Substitutions in a minibinder against AmmeMemoRadiSam system protein A

The target was AmmeMemoRadiSam system protein A from Chloroflexota, or possibly one domain of it.

Target sequence: MSHPLVELARQTLQETIVHHRPFSAPADVVQQFPTPAAVFVTLWTADGALRGCIGSVVPVTASLAAEVVAGSVAAATRDPRFRPVTPDEVPSLRIEVSVLGEPEPVDSLSDLDPARFGVIVVRQRDGRRGLLLPNIEGIETPALQVALARRKATIGADEPIRLFRFSTEKYD

Starting binder: MKVKFKLYYYDKDDELKSKEVILEDNKIKFEDIIITTNQLPFFDEETNSVTVFVKKDGKIELLEFKLL

A model of the two together, with the target as the first chain:
């Protein structure tokens, strides 16, 4: 059986793309996931090619279910690398929903593990932040993970930062 | 379909550089590297860009592709 959030994403595409109707998450799904969380929705073709991937690194709605509904429509219709998904594609799409756990502050590199946790670096003087997801090929040490998160955010190597870690859960 | 990006990258002297590149047939060519869309899954609507990390000469390089 598919995870409820994957089923929600599929139902969203069925209603909005195939049936051309507005769709909101059912109340029981909203209640099943009461804590808001950031999500990415990733769509793949049947043969394994990327078809669209949109989401947010921070939650922008009041519920995880609403984030999934919004992310599903976005991935299918607003990824500028691809033409919008057509109704006849929807039955064959493979859907992934990635849910980001709540970030936790960490005091040292020993609390990081790039295979298990993503990282957020936040520059102390102004709050500029950089984020890297976990499990990125080639990024195998905490020191490298933090260094690349700094570079992504244009935070200098010697600038004071705060560190946070977060988990991800992927459902397909 | 062809999509133009401005690629931002750091050179060997750690200086930020940019150039125009084109996504075509789910591929972008940059120097001797071919980058596919499968390597760039997340498109960030806030920054209008995708980021990928590639291994070159034993080091991890950051590439940011910003939509033109």
């Amino acid at each position: 059986m598919s995870h409820p959030l994957v089923e929600l994403a599929r139902q969203t595409l069925q209603e909005t793309i195939v049936h051309h109707r507005p769709f909101s998450a059912p109340a029981d799904v909203v209640q099943q996931f009461p804590t808001p969380a950031a999500v990415f929705v990733t769509l793949w073709t049947a043969d394994g090619a990327l078809r669209g991937c949109i989401g947010s690194v921070v939650p922008v709605t009041a519920s995880l279910a609403a984030e999934v509904v919004a992310g599903s429509v976005a991935a299918a219709t607003r990824d500028p690398r691809f033409r919008p998904v057509t109704p006849d594609e929807v039955p064959s799409l493979r859907i992934e929903v990635s849910v980001l756990g709540e970030p936790e502050p960490v005091d040292s590199l020993s609390d990081l593990d790039p295979a298990r946790f993503g990282v957020i670096v936040v520059r102390q003087r102004d709050g500029r932040r950089g984020l890297l997801l976990p499990n990125i090929e080639g990024i195998e040490t905490p020191a490298l993970q933090v260094a690349l998160a700094r570079r992504k955010a244009t935070i200098g190597a010697d600038e004071p930062i705060r560190l946070f870690r977060f988990s991800t859960e992927k459902y397909d | 379909m062809k999509v133009k990006f401005k690629l931002y990258y750091y050179d060997k002297d750690d200086e930020l550089k940019s150039k125009e590149v084109i996504l075509e047939d789910n591929k972008i060519k940059f120097e001797d590297i071919i980058i596919t869309t499968n390597q760039l899954p997340f498109f960030d609507e806030e920054t209008n860009s995708v980021t990928v990390f590639v291994k070159k000469d034993g080091k991890i390089e950051l590439l940011e592709f910003k939509l033109l």

The structures and binding effects described here are a model's predictions, plausible but never measured.

1. The first step combined E45L and F53N. In the binder, loop residue Glu45 lay against target Ile54 and formed a salt bridge with Arg78, while Phe53, on a strand, sat among target Leu132, Ile136, Ile139 and Leu148. Predicted affinity decreased. Leu45 could not keep the salt bridge, and the small, polar Asn53 only grazed the hydrophobic patch. Either loss could have been responsible.

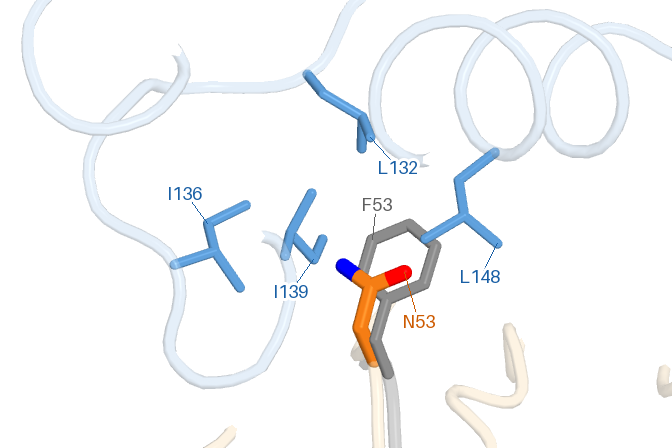
F53N near target Leu132, Ile136, Ile139 and Leu148, with the old side chain gray, the new one orange and the target's residues blue. Only one of the repeated predictions is pictured each time, with dashes for its possible hydrogen bonds; the description keeps to bonds found in a majority of the models.

2. P41Q changed a binder loop residue whose backbone hydrogen-bonded to target Arg81, and F53Y added a hydroxyl to the ring in the hydrophobic patch. Computed binding went down. Gln41 kept the bond and reached target Trp44, and Tyr53 kept its neighbors, but binder Phe43 and Val50 lost their packing on Arg81. Removing the proline may have loosened the loop, or the hydroxyl may have suited its greasy surroundings poorly.

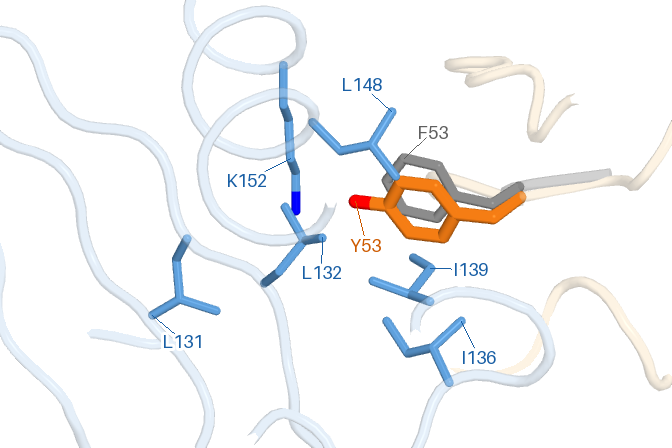
F53Y beside target Leu132, Ile136, Ile139 and Leu148.

3. Next came L23M and F43D. Binder Leu23 rested on target Arg81, while Phe43 made a backbone-to-backbone hydrogen bond with target Cys53 and lay against Ile54, Pro80 and Arg81. Predicted affinity fell sharply, and the binder could not be placed reliably. Exchanging a ring for a carboxylate on a largely nonpolar surface seemed the likelier cause.

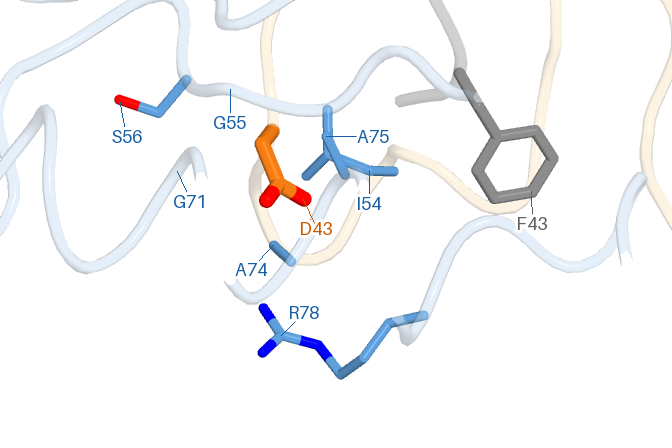
F43D, laid onto the earlier design's pose, near target Ile54, Ala74, Ala75 and Arg78.

4. Y8R and E61V replaced two strand residues of the binder, neither in steady contact with the target. The variant was a better predicted binder and became the working design. Arg8 only brushed target Thr154, and Val61 made no lasting contact. Elsewhere, binder Tyr10 gained a hydrogen bond to the backbone of target Arg151 and Phe42 reached Leu133, while several contacts with target Arg81 disappeared. These shifts did not clearly explain the gain.

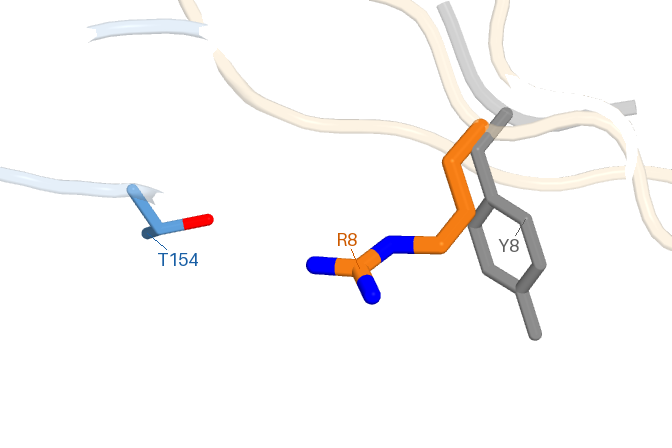
Y8R beside target Thr154.

5. This step brought together F42M, T51D and E64H. Binder Phe42 covered target Phe40, Cys53, Gly55, Val57 and Leu133, Thr51 leaned on target Lys152, and Glu64 just reached that lysine. Predicted affinity increased, and all three were carried forward. Met42 retained Phe40, Cys53 and Gly55, His64 had no steady contact, and Asp51 formed a salt bridge with Lys152. Binder Arg8 also took over from Tyr10 in bonding to the backbone of target Arg151, and Leu40 regained a backbone bond to Arg81. The new charge pair was a plausible contributor, though it was not tested alone.

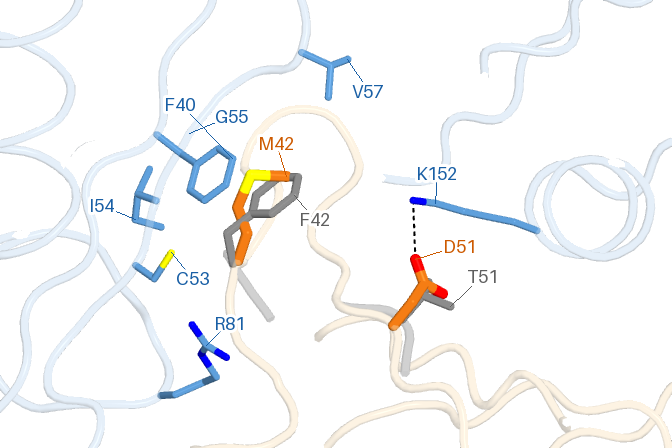
F42M and T51D with target Phe40, Cys53, Gly55, Val57 and Lys152.

6. E45P was paired with N48G. Binder Glu45 still touched target Ile54 and Arg78, whereas Asn48 had no regular partner on the target. Computed binding went down. Pro45 stayed on Ile54 without the salt bridge, and Gly48 made no steady contact. The cost could have come from the missing charge or from a more flexible binder strand.

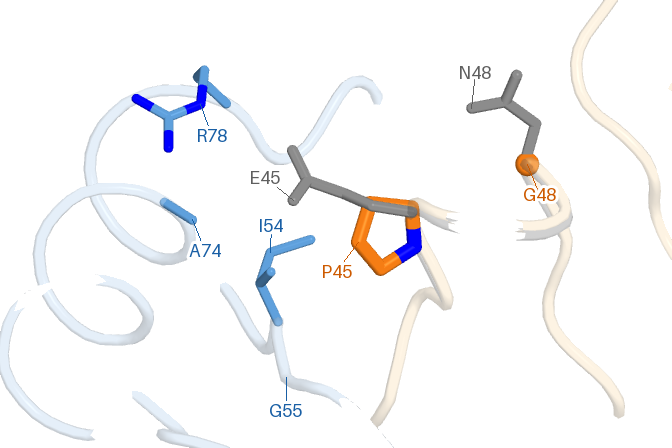
E45P and N48G, shown with target Ile54, Gly55, Ala74 and Arg78.

7. E45P, at the same contact with target Ile54 and Arg78, was then tried with V52A, at a binder strand position that did not engage the target. Predicted affinity was higher, and this became the working design. Pro45 again touched only Ile54, and Ala52 added no contact, so the interface offered no explanation. The salt bridge was evidently dispensable, and the contrast with step 6 pointed to the accompanying substitutions, perhaps acting through the binder's own fold.

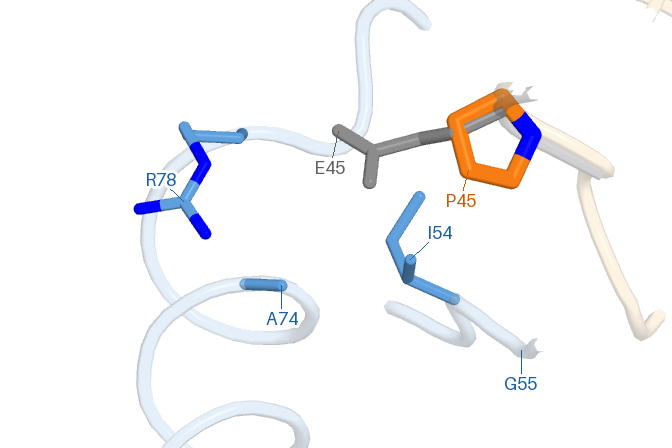
E45P near target Ile54, Gly55, Ala74 and Arg78.

8. L40V and F43L made two binder loop residues smaller. Leu40 bonded through its backbone to target Arg81, and Phe43 held target Cys53, Ile54, Pro80 and Arg81. The result was a poorer predicted binder, although both new residues kept those partners. Leucine may have filled the site less well than the ring, or the branched valine may have strained the loop.

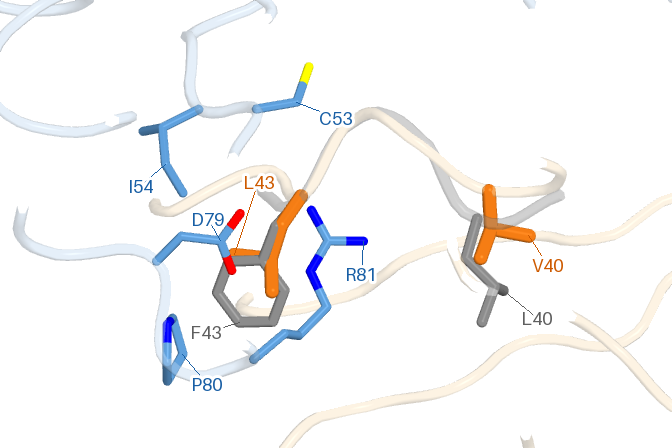
F43L and L40V beside target Cys53, Ile54, Pro80 and Arg81.

9. V3E, R8H and L62R went in together. Binder Val3 grazed target Pro80 and Arg81. Arg8 hydrogen-bonded to the backbone of target Arg151 and Lys152 and touched Thr154, and Leu62 lay against the same two basic residues. Computed binding dropped steeply, leaving no trustworthy pose. Arg62 would have put a positive charge beside two others, and histidine was probably too short to replace Arg8.

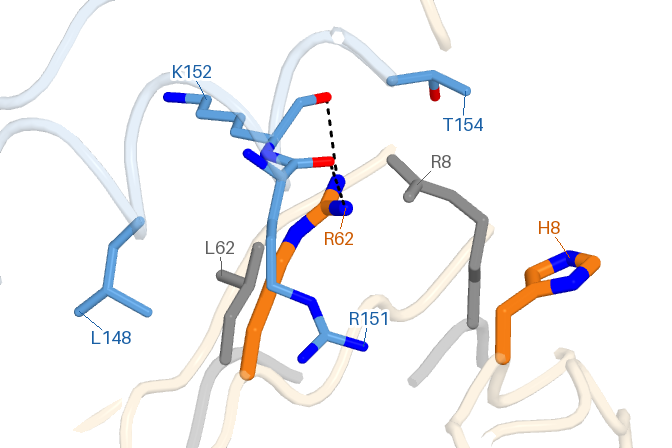
L62R and R8H near target Leu148, Arg151, Lys152 and Thr154.

10. F43L, D51Q and F53Y altered the binder's ring beside target Pro80, its salt bridge to Lys152 and its ring in the hydrophobic patch. Predicted affinity was lower. Leu43 kept its partners, Gln51 offered Lys152 a neutral hydrogen bond in place of the charge pair, and Tyr53 lost target Leu148. Each could have cost something.

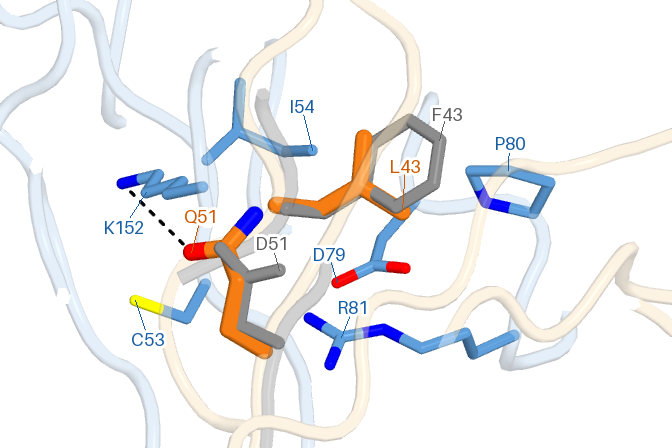
F43L and D51Q with target Cys53, Ile54, Pro80, Arg81 and Lys152.

11. The next substitutions were D14W, D51I and L67I. Binder Asp14 and Asp51 formed salt bridges with target Arg151 and Lys152, respectively, and Leu67 touched target Pro80. This was a much poorer predicted binder, with no dependable placement on the target. Replacing both acids facing that basic helix with hydrophobic residues was the likely reason.

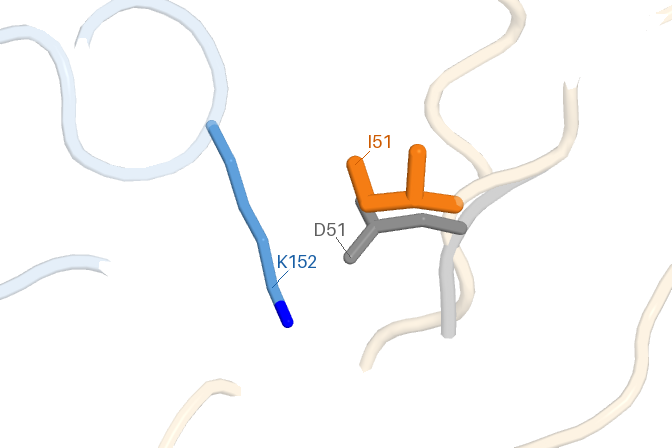
D51I beside target Lys152.

12. R8M, N26Q and F43A changed the binder arginine bonded to the backbone of target Arg151 and Lys152, an asparagine that skimmed target Phe82, and the ring on Ile54, Pro80 and Arg81. Predicted affinity decreased greatly. Met8 had no steady contact, Gln26 barely reached target Ala49, and Ala43 kept only the backbone bond to Cys53. That bond apparently could not make up for the side-chain contacts lost at both sites.

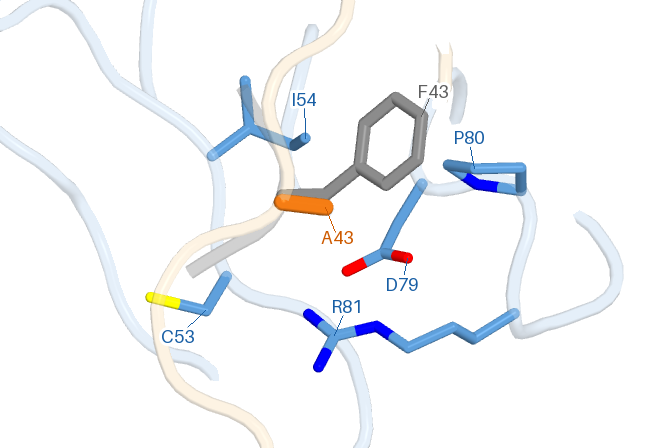
F43A near target Cys53, Ile54, Pro80 and Arg81.

13. N26D and T37I came with the reversion P45E. Binder Asn26 lightly touched target Phe82, Thr37 rested on it, and Pro45 lay on target Ile54. Computed binding was about the same, so the working design stayed. Asp26 lost its contact, Ile37 added target Arg81, and Glu45 restored the salt bridge to Arg78. That bridge again seemed to matter little, unless the other changes offset it.

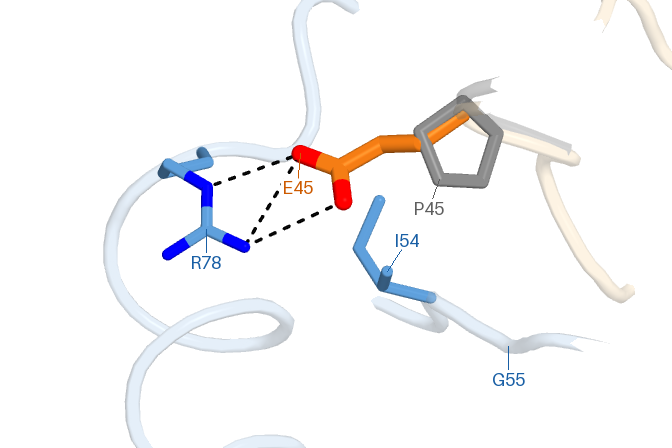
P45E with target Ile54, Gly55 and Arg78.

14. P41K, D51E and I60E followed. Binder Pro41 made its backbone bond to target Arg81, Asp51 paired with Lys152, and Ile60 nestled against target Gly138, Leu144 and Leu148. Predicted affinity was far lower. Lys41 reached target Thr42 and Trp44 and formed a salt bridge with Glu96, but came close to the like charge of Lys170. Glu51 kept its bridge, while Glu60 lost Leu148. Putting charge into that hydrophobic contact may have been costly, as may losing the proline.

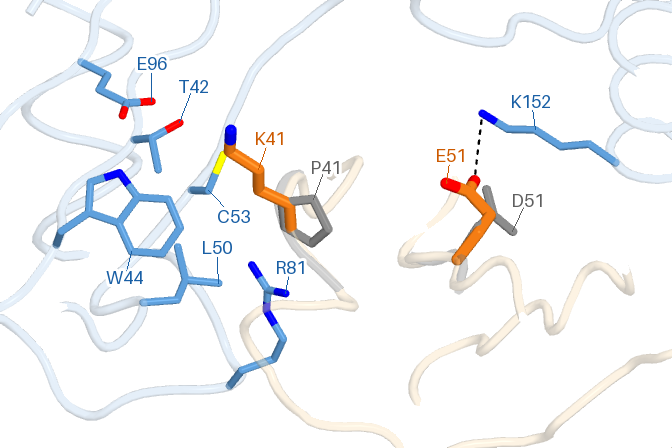
P41K and D51E with target Thr42, Trp44, Arg81, Glu96 and Lys152.

15. F5H and F43M replaced two binder phenylalanines, the first barely reaching target Arg81 and the second seated on Ile54, Pro80 and Arg81. Computed binding went down sharply, and no convincing pose emerged. Flexible methionine may have been a weak substitute for the ring, and a polar histidine may have unsettled the binder's first strand.

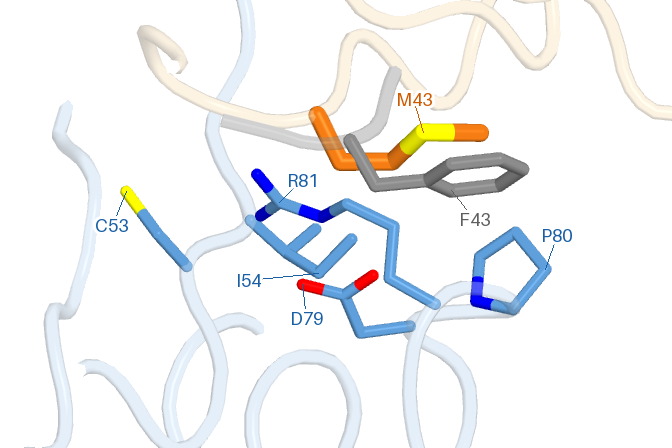
F43M beside target Cys53, Ile54, Pro80 and Arg81.

16. R8K and M42P were combined. Binder Arg8 bonded to the target backbone at Arg151 and Lys152, and Met42 covered target Phe40, Cys53 and Gly55. Predicted affinity decreased. Lys8 made no steady contact, and Pro42 traded Gly55 for Leu133. Positive charge alone did not preserve the bonds at position 8, which suggested a need for arginine's reach and guanidinium group.

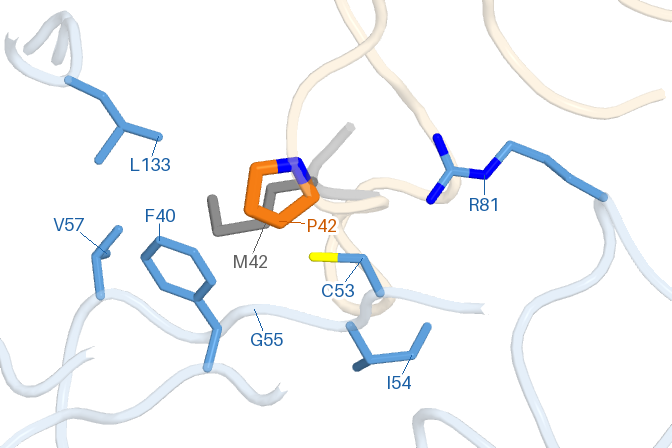
M42P among target Phe40, Cys53, Gly55, Val57 and Leu133.

17. This step made D14Q, N38S and D44N. Binder Asp14 paired with target Arg151, Asn38 hydrogen-bonded to the backbone of target Gly48 and Leu50, and Asp44 grazed Gly55. The variant was a far poorer predicted binder. Gln14 made only a hydrogen bond to Arg151, Ser38 merely brushed the target loop, and Asn44 lost contact. Modest as they looked, the substitutions probably weakened two polar anchors at once.

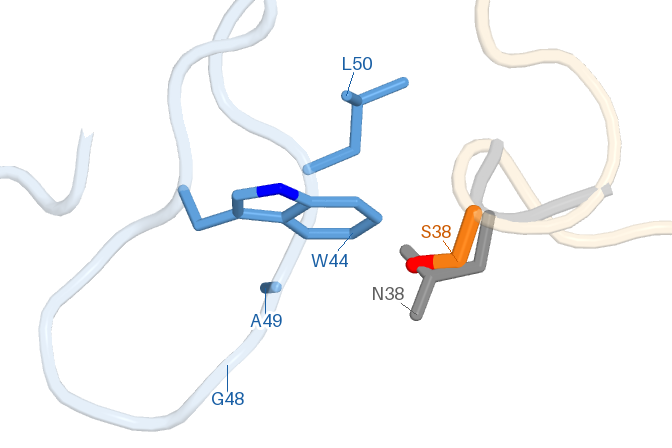
N38S near target Trp44, Gly48, Ala49 and Leu50.

18. R8Y, F43M and D44S changed the binder's bonds to the backbone of target Arg151 and Lys152, its ring on Ile54, Pro80 and Arg81, and its light touch on Gly55. Predicted affinity was much lower. Tyr8 had no steady contact, Met43 lost Arg81, and Ser44 still grazed Gly55. A new hydrogen bond from binder Glu46 to target Ser56 apparently could not offset the losses at positions 8 and 43.

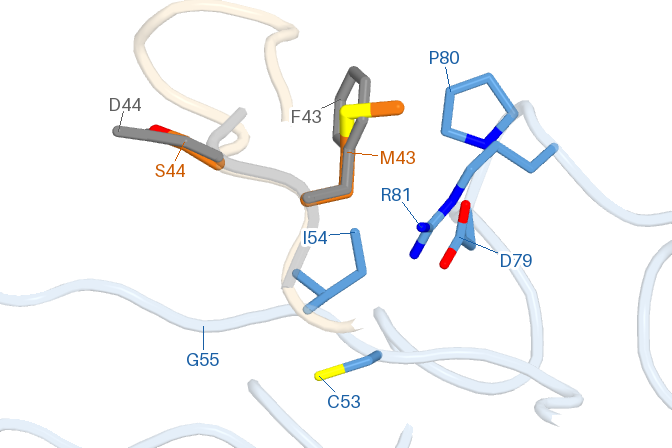
F43M and D44S with target Cys53, Ile54, Gly55, Pro80 and Arg81.

19. R8M and N38M each replaced a binder side chain that bonded to target backbone, Arg8 at Arg151 and Lys152 and Asn38 at Gly48 and Leu50. Computed binding fell a long way. Met8 found no steady partner, and Met38 settled against target Trp44 and Ala49 without the hydrogen bonds. Nonpolar contact seemed a poor exchange for them.

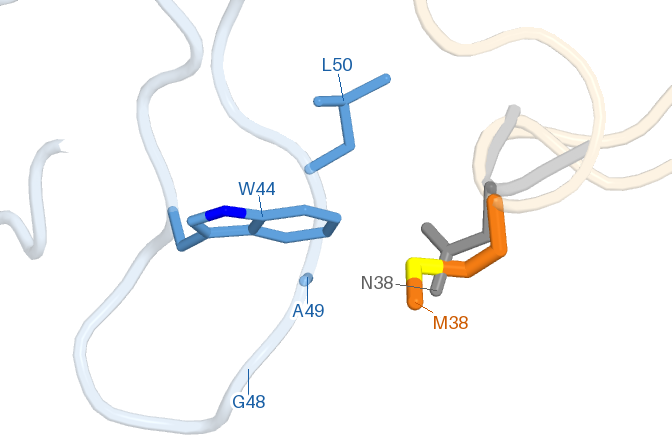
N38M beside target Trp44, Gly48, Ala49 and Leu50.

The best design overall was the one from step 7, carrying Y8R, F42M, E45P, T51D, V52A, E61V and E64H. Its predicted affinity was far higher than that of the starting binder, and its interface was modelled with confidence.

Final binder: MKVKFKLRYYDKDDELKSKEVILEDNKIKFEDIIITTNQLPMFDPETNSVDAFVKKDGKIVLLHFKLL

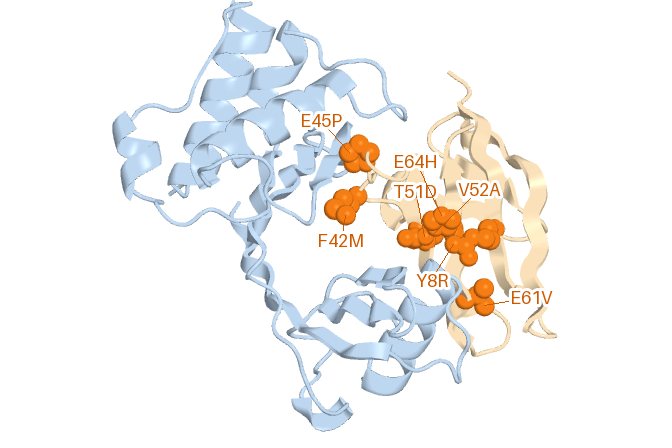
The whole final complex, with the target pale blue, the binder pale orange and the side chains that differ from the start as orange spheres.

Every step changed several residues, so the preferences at single positions remain inferences. The predictions favored two hydrophobic anchors on the binder. One was the loop with Phe43 on target Ile54, Pro80 and Arg81, Met42 on Phe40, and backbone bonds to Cys53 and Arg81, perhaps steadied by Pro41. The other was Phe53 and Ile60 on the target patch around Leu132, Ile136, Ile139, Leu144 and Leu148.

Around these, the predictions favored specific polar partners: binder Asp14 and Asp51 opposite target Arg151 and Lys152, Arg8 bonding to the backbone of those two residues, and Asn38 bonding to the backbone of Gly48 and Leu50. Binder position 45 accepted proline or glutamate. The changes to avoid, judging by the variants that contained them, were replacing Phe43, Arg8 or Asn38, adding polarity at 53 or 60, neutralizing the acids at 14 and 51, and putting a positive charge in place of Leu62.